Q: What is the target, and where does the binder sit?

A: It is a P-loop containing nucleoside triphosphate hydrolase protein from Cantharellus anzutake, possibly just one domain. The site combines an exposed strand, neighbouring loops, and helices bearing hydrophobic and basic side chains. All structures and binding outcomes here are computed, not measured.

Q: The target sequence is: TKWMRRSNDRPNLHYCVHQMKYSKDSCNDLGFLIPLGLKESDPPPIPFLVYCESRGDAERSANFLRSRVCASLQQKVVWVHSGMSDGHKLKVVNLFKEGKLIGLTSTESLGLGHDLANVTRLVQFGPPDNLNTLTQRFGRAARNPDISAIVVLLVPKDYFEPTRRQREERALRSAESRKRK

The starting design, a 92-residue minibinder, is: NEKPSRGGNRRRKRRAIRIFRGFVRRMIRGMPYFARVSEEDRERLVEELAEEFRKVLEAEEDLTEKEINFLFLESLLDAHEKLKEIAREAQQ

A model of the two together, with the target as the first chain:
Amino acid sequence: TKWMRRSNDRPNLHYCVHQMKYSKDSCNDLGFLIPLGLKESDPPPIPFLVYCESRGDAERSANFLRSRVCASLQQKVVWVHSGMSDGHKLKVVNLFKEGKLIGLTSTESLGLGHDLANVTRLVQFGPPDNLNTLTQRFGRAARNPDISAIVVLLVPKDYFEPTRRQREERALRSAESRKRK
Amino acid sequence: NEKPSRGGNRRRKRRAIRIFRGFVRRMIRGMPYFARVSEEDRERLVEELAEEFRKVLEAEEDLTEKEINFLFLESLLDAHEKLKEIAREAQQ
Repeated sequence: TKWMRRSNDRPNLHYCVHQMKYSKDSCNDLGFLIPLGLKESDPPPIPFLVYCESRGDAERSANFLRSRVCASLQQKVVWVHSGMSDGHKLKVVNLFKEGKLIGLTSTESLGLGHDLANVTRLVQFGPPDNLNTLTQRFGRAARNPDISAIVVLLVPKDYFEPTRRQREERALRSAESRKRK
Repeated sequence: NEKPSRGGNRRRKRRAIRIFRGFVRRMIRGMPYFARVSEEDRERLVEELAEEFRKVLEAEEDLTEKEINFLFLESLLDAHEKLKEIAREAQQ
């Protein structure tokens, strides 16, 4: 028979990287998570976790996703961010683990990594400030080797411009410095 | 402006390349075509794409951490498009 042990390589973890088609504030690139017009009689979507880089993004994304479901399901899409009490965060995480939520948007890595081992649908909505954060968040999905997970990184169209401008300015200063020699 | 130390810059580049390999590997595993490709050939492709990223990072000596992250993401998007093209062409 095949291997009984799983390597830390995580063959059950799939990454997808996509540049946003719409503005980030519109949240339209998150539409794939919930079929428009979802009703109680429809099969529930795969539960999801969306990591956001600001409290506003967490709230806007949750409200956008709520707009895709009927009124009775809107309470099953919730947001969590650093401005909320630890008690509230724990309550929301427990509801998510119990399968009572459609989805959760959050600004925190939710140190709930122990409790998020079975998350199968994760979205990073805009890159975080550094690669360590990205790796930490993505690495917590599907730590159970018998579960497959899809992790999606969404990158805004305008993400690259400020850094490109900064590099151009540095190159110009270096060229000017060489001329003075 | 925030300028990195020279030793820290090299360390950050090495870490970024390691992370890049992991992402590319997991992107390949998520694409149905590549399930038919041997593990050896998949790893060779991972290393080729990582080498391209390494060359991008080594083209400039004094990259800030933010610039390394920028180049990482730009290279990752490019790698994803290349993988899609490889899969498309092989199905013809």

Each round modifies the parent, the best design so far. What does N69A/E74I do?

A: Binder Asn69 hydrogen-bonds to the target's Asp129 backbone and touches Leu131, while binder Glu74 meets Phe160 and pairs with Arg164. Predicted affinity decreases sharply. Ala69 lies against target Pro128, Asn130 and Leu131, Ile74 has no lasting contact, and binder Leu73 leaves Tyr159 and Phe160. Disturbed packing along this binder helix may be responsible, but neither substitution can be singled out.

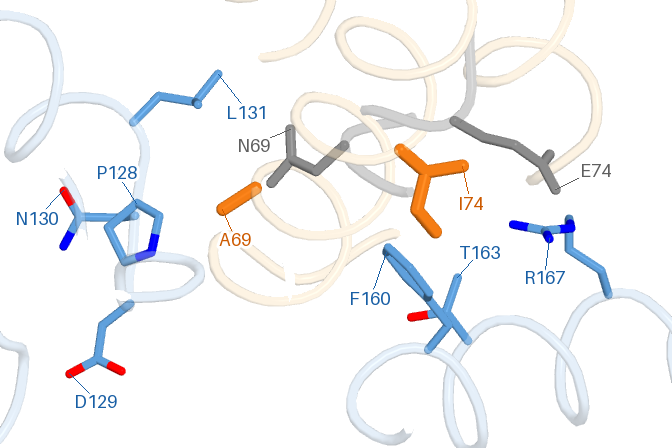
N69A/E74I near target Asp129, Leu131 and Phe160, with old side chains gray, new ones orange and target residues blue. Only one of the repeated predictions is pictured each time, with dashes for its possible hydrogen bonds; some don't hold up in repeat predictions, and the text doesn't count them.

Q: What about I19M/E65I?

A: Binder Ile19 rests on target Leu131, and Glu65 only grazes target Asn130. Predicted affinity is essentially unchanged, so the parent stays. Met19 keeps the hydrophobic contact and Ile65 finds no partner, which suggests little is gained or lost.

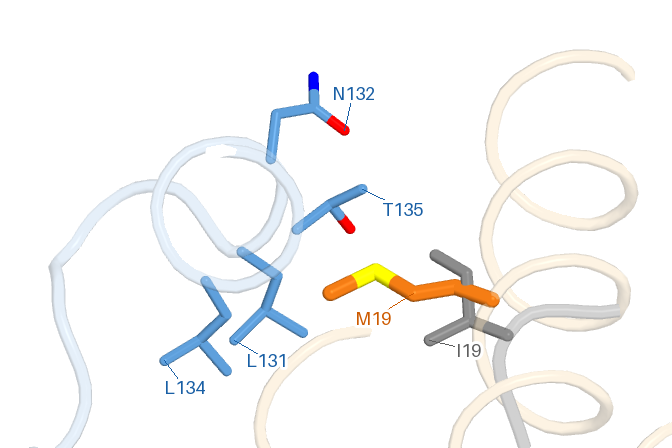
I19M beside target Leu131, Asn132, Leu134 and Thr135.

Q: And M27Q/F72L?

A: Binder Met27 covers Tyr15 and Val17 on the target strand, and Phe72 meets target Leu131. There is a large decrease in predicted affinity. Leu72 still reaches Leu131, but Gln27 retains only Tyr15, and binder Leu76 also leaves Val17, though Phe23 now meets it. A polar amide may suit this hydrophobic patch poorly, but the smaller Leu72 could also contribute.

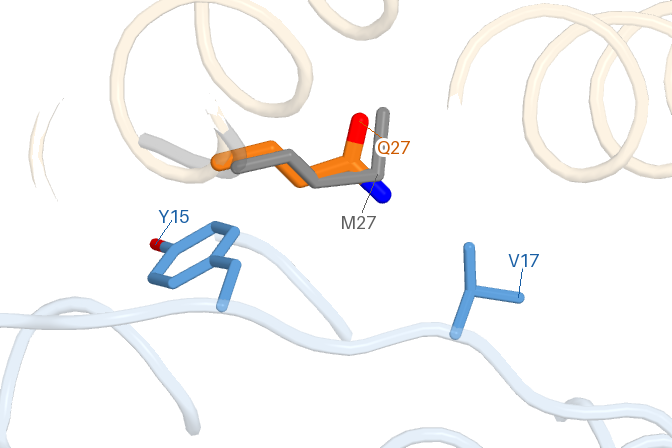
M27Q beside target Tyr15 and Val17.

Q: How does R26D fare?

A: Binder Arg26 lies along target Arg10, Leu13 and Tyr15, and its backbone hydrogen-bonds to that of Tyr15. Predicted affinity decreases. Asp26 still touches Tyr15 but loses the rest, including the backbone bond. Binder Arg29 also loses its salt bridge to target Asp9 and sits near the like-charged Arg10. A short acid probably cannot replace arginine's long aliphatic stem.

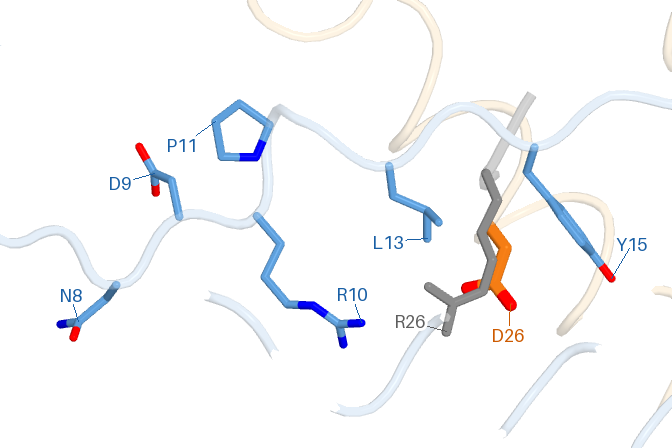
R26D near target Asp9, Arg10, Leu13 and Tyr15.

Q: What does R26K do at the same position?

A: It replaces the same arginine along target Arg10, Leu13 and Tyr15. This time predicted affinity holds steady, and the parent is kept. Lys26 preserves the Leu13 and Tyr15 contacts and the backbone bond. Length, positive charge or both seem to matter more than arginine's particular tip.

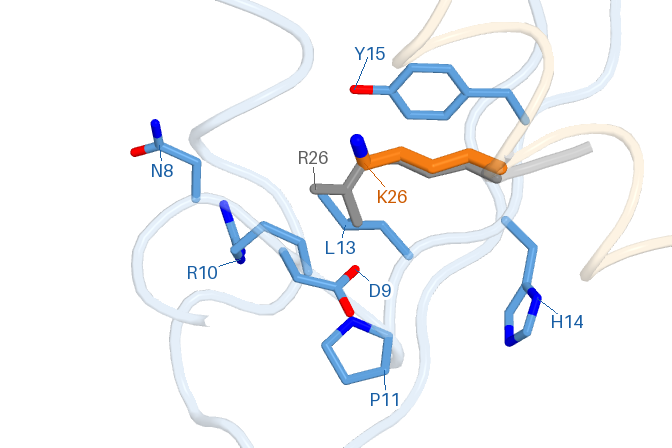
R26K near target Arg10, Leu13 and Tyr15.

Q: What happens with M27A/L77M?

A: Binder Met27 spans target Tyr15 and Val17, while Leu77 nestles among target Val17, His18, Gln19 and Phe160. The pair decreases predicted affinity. Ala27 merely brushes Tyr15, and Met77 trades His18 for Val155. Both replacements of Met27 give up Val17, hinting that hydrophobic bulk helps there, although neither comes alone.

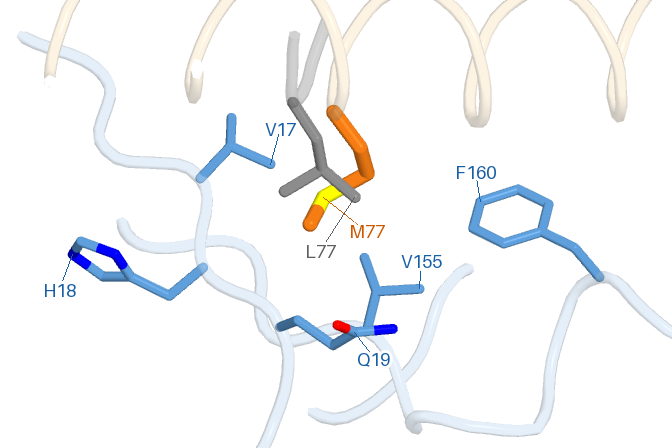
L77M among target Val17, His18, Gln19, Val155 and Phe160.

Q: And R25Y/E67Q?

A: Binder Arg25 has no regular partner, whereas Glu67 touches target Thr163 and Arg167 and forms a salt bridge with Arg170. Predicted affinity stays about level, leaving the parent in place. Gln67 loses those contacts, while Tyr25 meets target Met4 and Asn8, and other binder residues reach Trp3 and Met4. Gains at the target's N-terminus may offset the losses, or both may matter little.

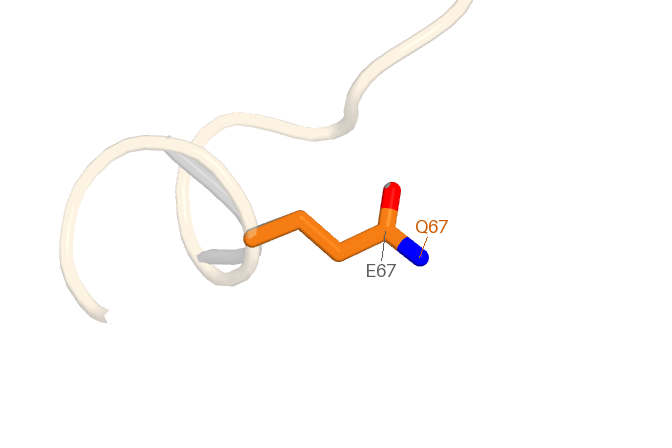
E67Q, with the old binder laid onto the new pose and no target residue close enough to draw.

Q: What does H80Y do?

A: Binder His80 hydrogen-bonds to the backbone of target Val17. Predicted affinity increases, and this design becomes the parent. Tyr80 gives up that bond and lies against target Cys16, Val17 and His18. Its larger ring probably covers the strand better. Elsewhere, binder Ile19 leaves Leu131 and Asn69 loses its bond to Asp129, so neither contact appears essential.

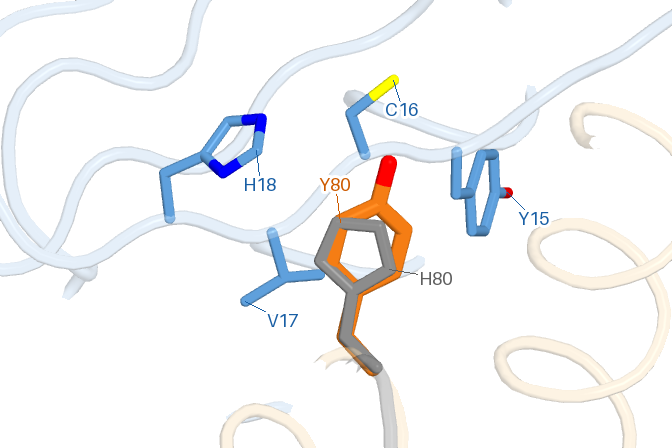
H80Y against target Tyr15, Cys16, Val17 and His18.

Q: What about A16V/N69S?

A: Binder Ala16 skims target Leu131, and Asn69 rests against it. No real change in predicted affinity follows, and the parent stands. Val16 makes fuller contact with Leu131 as Ser69 draws back, so the two may compensate. A small residue at 69 is tolerated here, which cautions against blaming alanine alone for the first round.

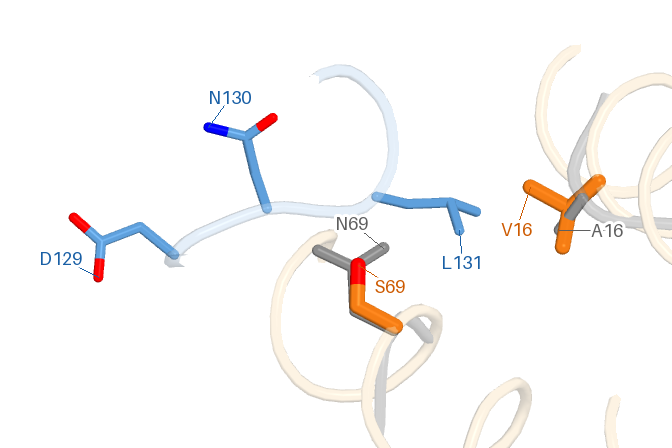
A16V/N69S around target Asp129, Asn130 and Leu131.

Q: How does R29A/L73I fare?

A: Binder Arg29 pairs with target Asp9, touches Pro11 and makes a backbone hydrogen bond with His14. Binder Leu73 sits among target Pro127, Tyr159 and Phe160. The result is an increase in predicted affinity, so both substitutions join Tyr80 in the parent.

Ile73 keeps those neighbours and adds Val155, while Ala29 only skirts the target loop. Binder Arg26 gains a bond to the Arg10 backbone, Asn69 regains Asp129, and Glu74 loses its bridge to Arg164. Isoleucine may fit the hydrophobic pocket better, or removing Arg29 may let the loop settle; their effects cannot be separated.

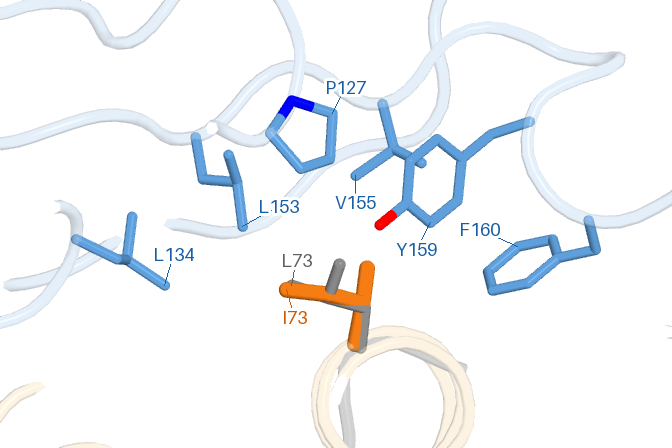
L73I among target Pro127, Val155, Tyr159 and Phe160.

Q: And E60D?

A: Glu60, in a binder loop, forms salt bridges with target Arg167 and Arg170. Predicted affinity hardly moves, so Glu60 stays. Asp60 makes the same bridges, suggesting that these flexible arginines can accommodate a shorter acid.

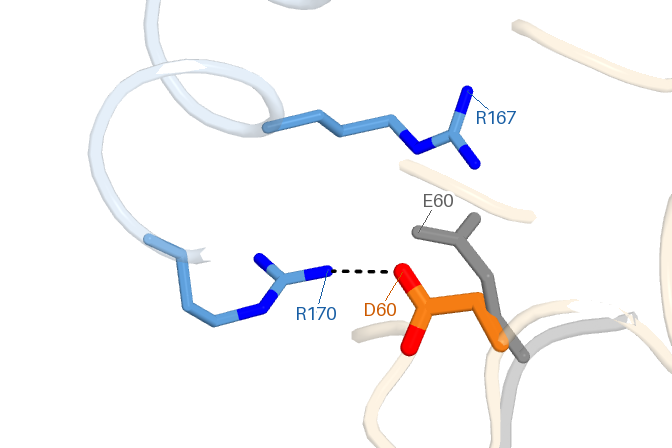
E60D facing target Arg167 and Arg170.

Q: What happens with Y80W?

A: Binder Tyr80 covers target Cys16, Val17 and His18. Predicted affinity is much the same, and tyrosine is retained. Trp80 covers the same stretch and hydrogen-bonds to the Val17 backbone, while binder Met27 slips off Val17. Either large ring seems sufficient. Histidine also makes that bond, so coverage is the likelier reason for the earlier gain.

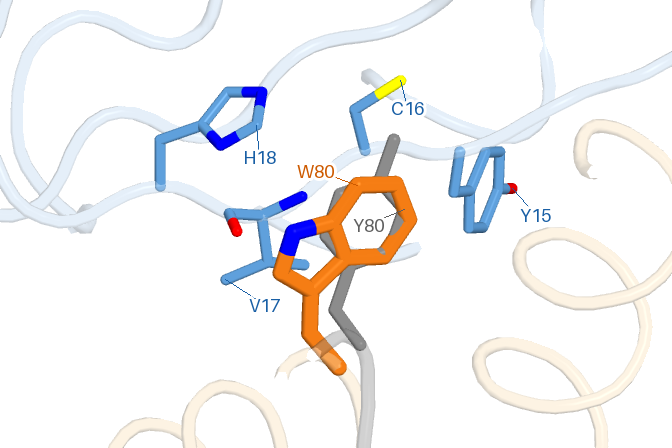
Y80W against target Tyr15, Cys16, Val17 and His18.

Q: What does L71K do?

A: Binder Leu71 has only a glancing contact with target Arg167. The substitution leaves predicted affinity about where it is and is not kept. Lys71 puts a positive charge near Arg167, which loses its bridge to binder Glu60. Solvent exposure may soften the repulsion at this edge.

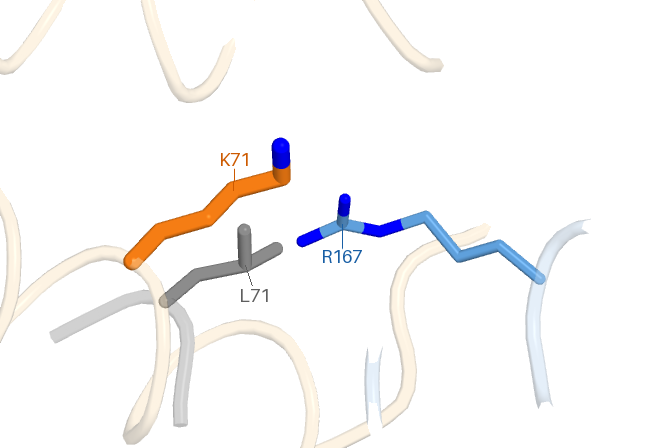
L71K beside target Arg167.

Q: What about R15E/E39R?

A: Binder Arg15 hydrogen-bonds to target Asn132, and Glu39 to target Ser7. Predicted affinity shows no clear shift, so the parent remains. Neither new side chain holds a contact. These peripheral bonds probably contribute little, since water can take their place.

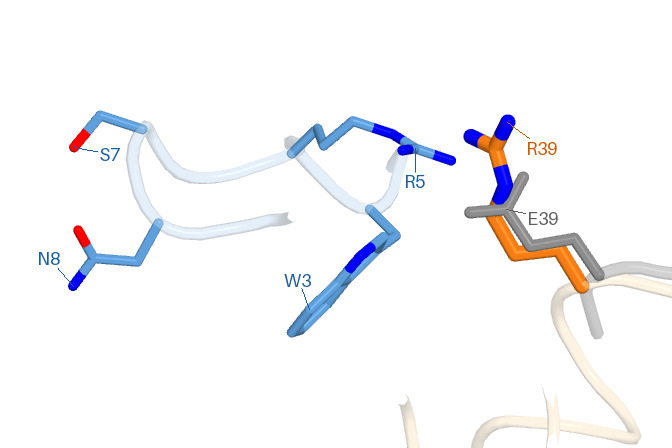
E39R near target Trp3, Arg5, Ser7 and Asn8.

Q: And E39D/L76V?

A: Binder Glu39 bonds to target Ser7, and Leu76 leans on target Val17. Predicted affinity is roughly unaltered, and the pair is set aside. Asp39 loses the bond, and Val76 only just reaches Val17 and Leu153. The shortening may be tolerated because other binder side chains surround Val17.

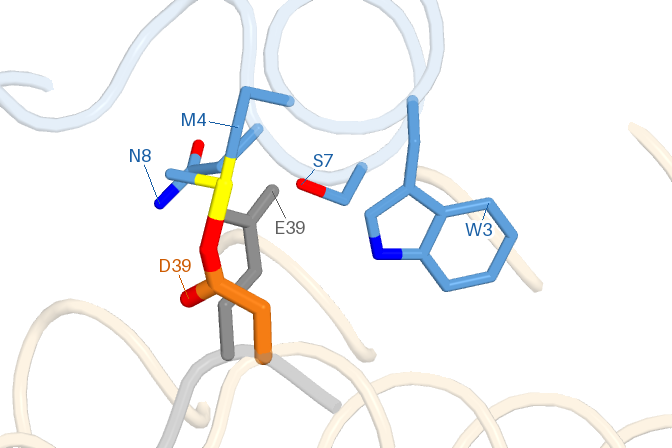
E39D near target Trp3, Met4, Ser7 and Asn8.

Q: How does D62E/E67L fare?

A: Binder Asp62 grazes target Arg170, while Glu67 bridges to it and touches Thr163 and Arg167. The parent stays, with predicted affinity neither clearly increasing nor decreasing. Glu62 has no stable partner, Leu67 lightly brushes Thr163 and Arg167, and binder Glu60 loses Arg170. Together with the glutamine variant, this suggests that position 67 need not be acidic.

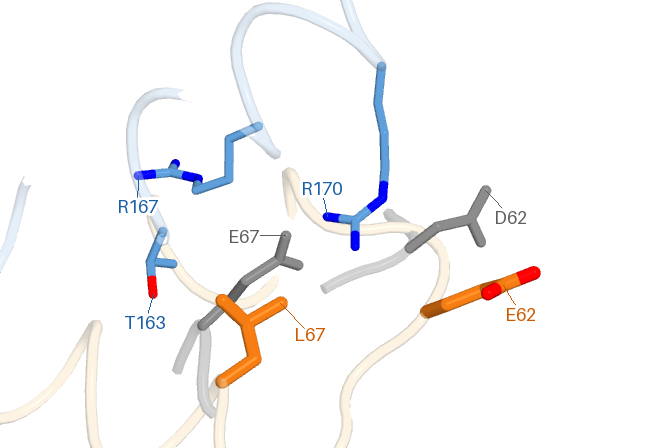
D62E/E67L near target Thr163, Arg167 and Arg170.

Q: What happens with K66L?

A: Binder Lys66 makes slight contact with target Thr163. Predicted affinity is effectively the same, so lysine remains. Leu66 finds nothing to rest against, which probably explains why its hydrophobicity brings no benefit.

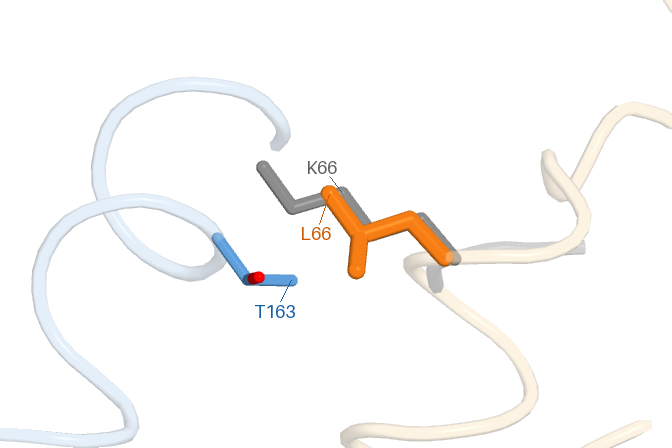
K66L near target Thr163.

Q: And E60K?

A: This reverses the charge of binder Glu60, the partner of target Arg167 and Arg170. Predicted affinity changes little, and the parent is retained. Lys60 makes no lasting contact, and binder Glu67 leaves Thr163 and Arg167. With aspartate and lysine both tolerated, the exposed salt bridges from position 60 appear dispensable.

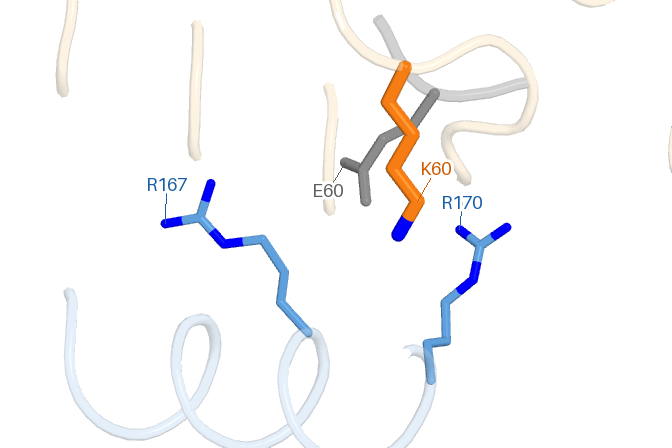
E60K near target Arg167 and Arg170.

Q: Which design is best overall?

A: The one carrying R29A/L73I/H80Y. Its predicted affinity is far higher than that of the starting design, and its interface is modelled with confidence.

Its sequence is: NEKPSRGGNRRRKRRAIRIFRGFVRRMIAGMPYFARVSEEDRERLVEELAEEFRKVLEAEEDLTEKEINFLFIESLLDAYEKLKEIAREAQQ

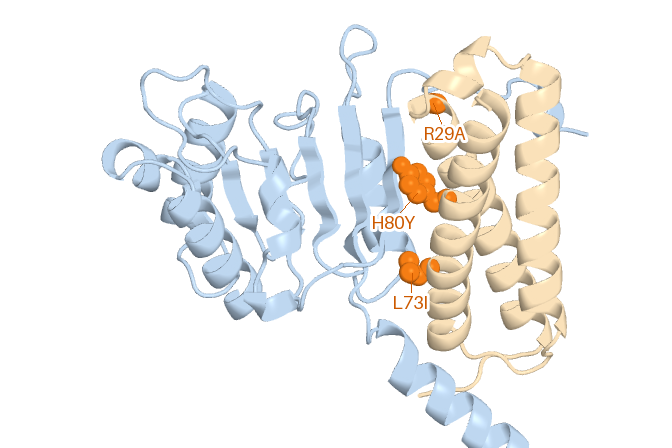
The whole final complex, with the target pale blue, the binder pale orange and side chains that differ from the start as orange spheres.

Q: What does this target want from a binder?

A: The predictions favor hydrophobic coverage of the target strand from Tyr15 to Gln19 and the neighbouring pocket. Binder position 80 does best with a large aromatic, tyrosine or tryptophan, over Cys16 to His18. Position 26 suits a long basic residue, arginine or lysine, lying along Leu13 and Tyr15 with its backbone bonded to the strand.

Isoleucine at 73, among target Pro127, Val155, Tyr159 and Phe160, is favored in combination with alanine at 29. Binder Met27 and Leu77 add hydrophobic cover at Val17, though the evidence for them comes from paired substitutions. Binder Phe23 meets Tyr15, Leu134 and Phe138, and Phe70 meets Tyr159 and Thr163, but neither is varied.

The predictions argue against aspartate at 26, against N69A/E74I together and, less certainly, against small or polar residues at 27. The outer polar contacts from binder positions 15, 39, 60 and 67 tolerate change, and no variant there clearly increases predicted affinity.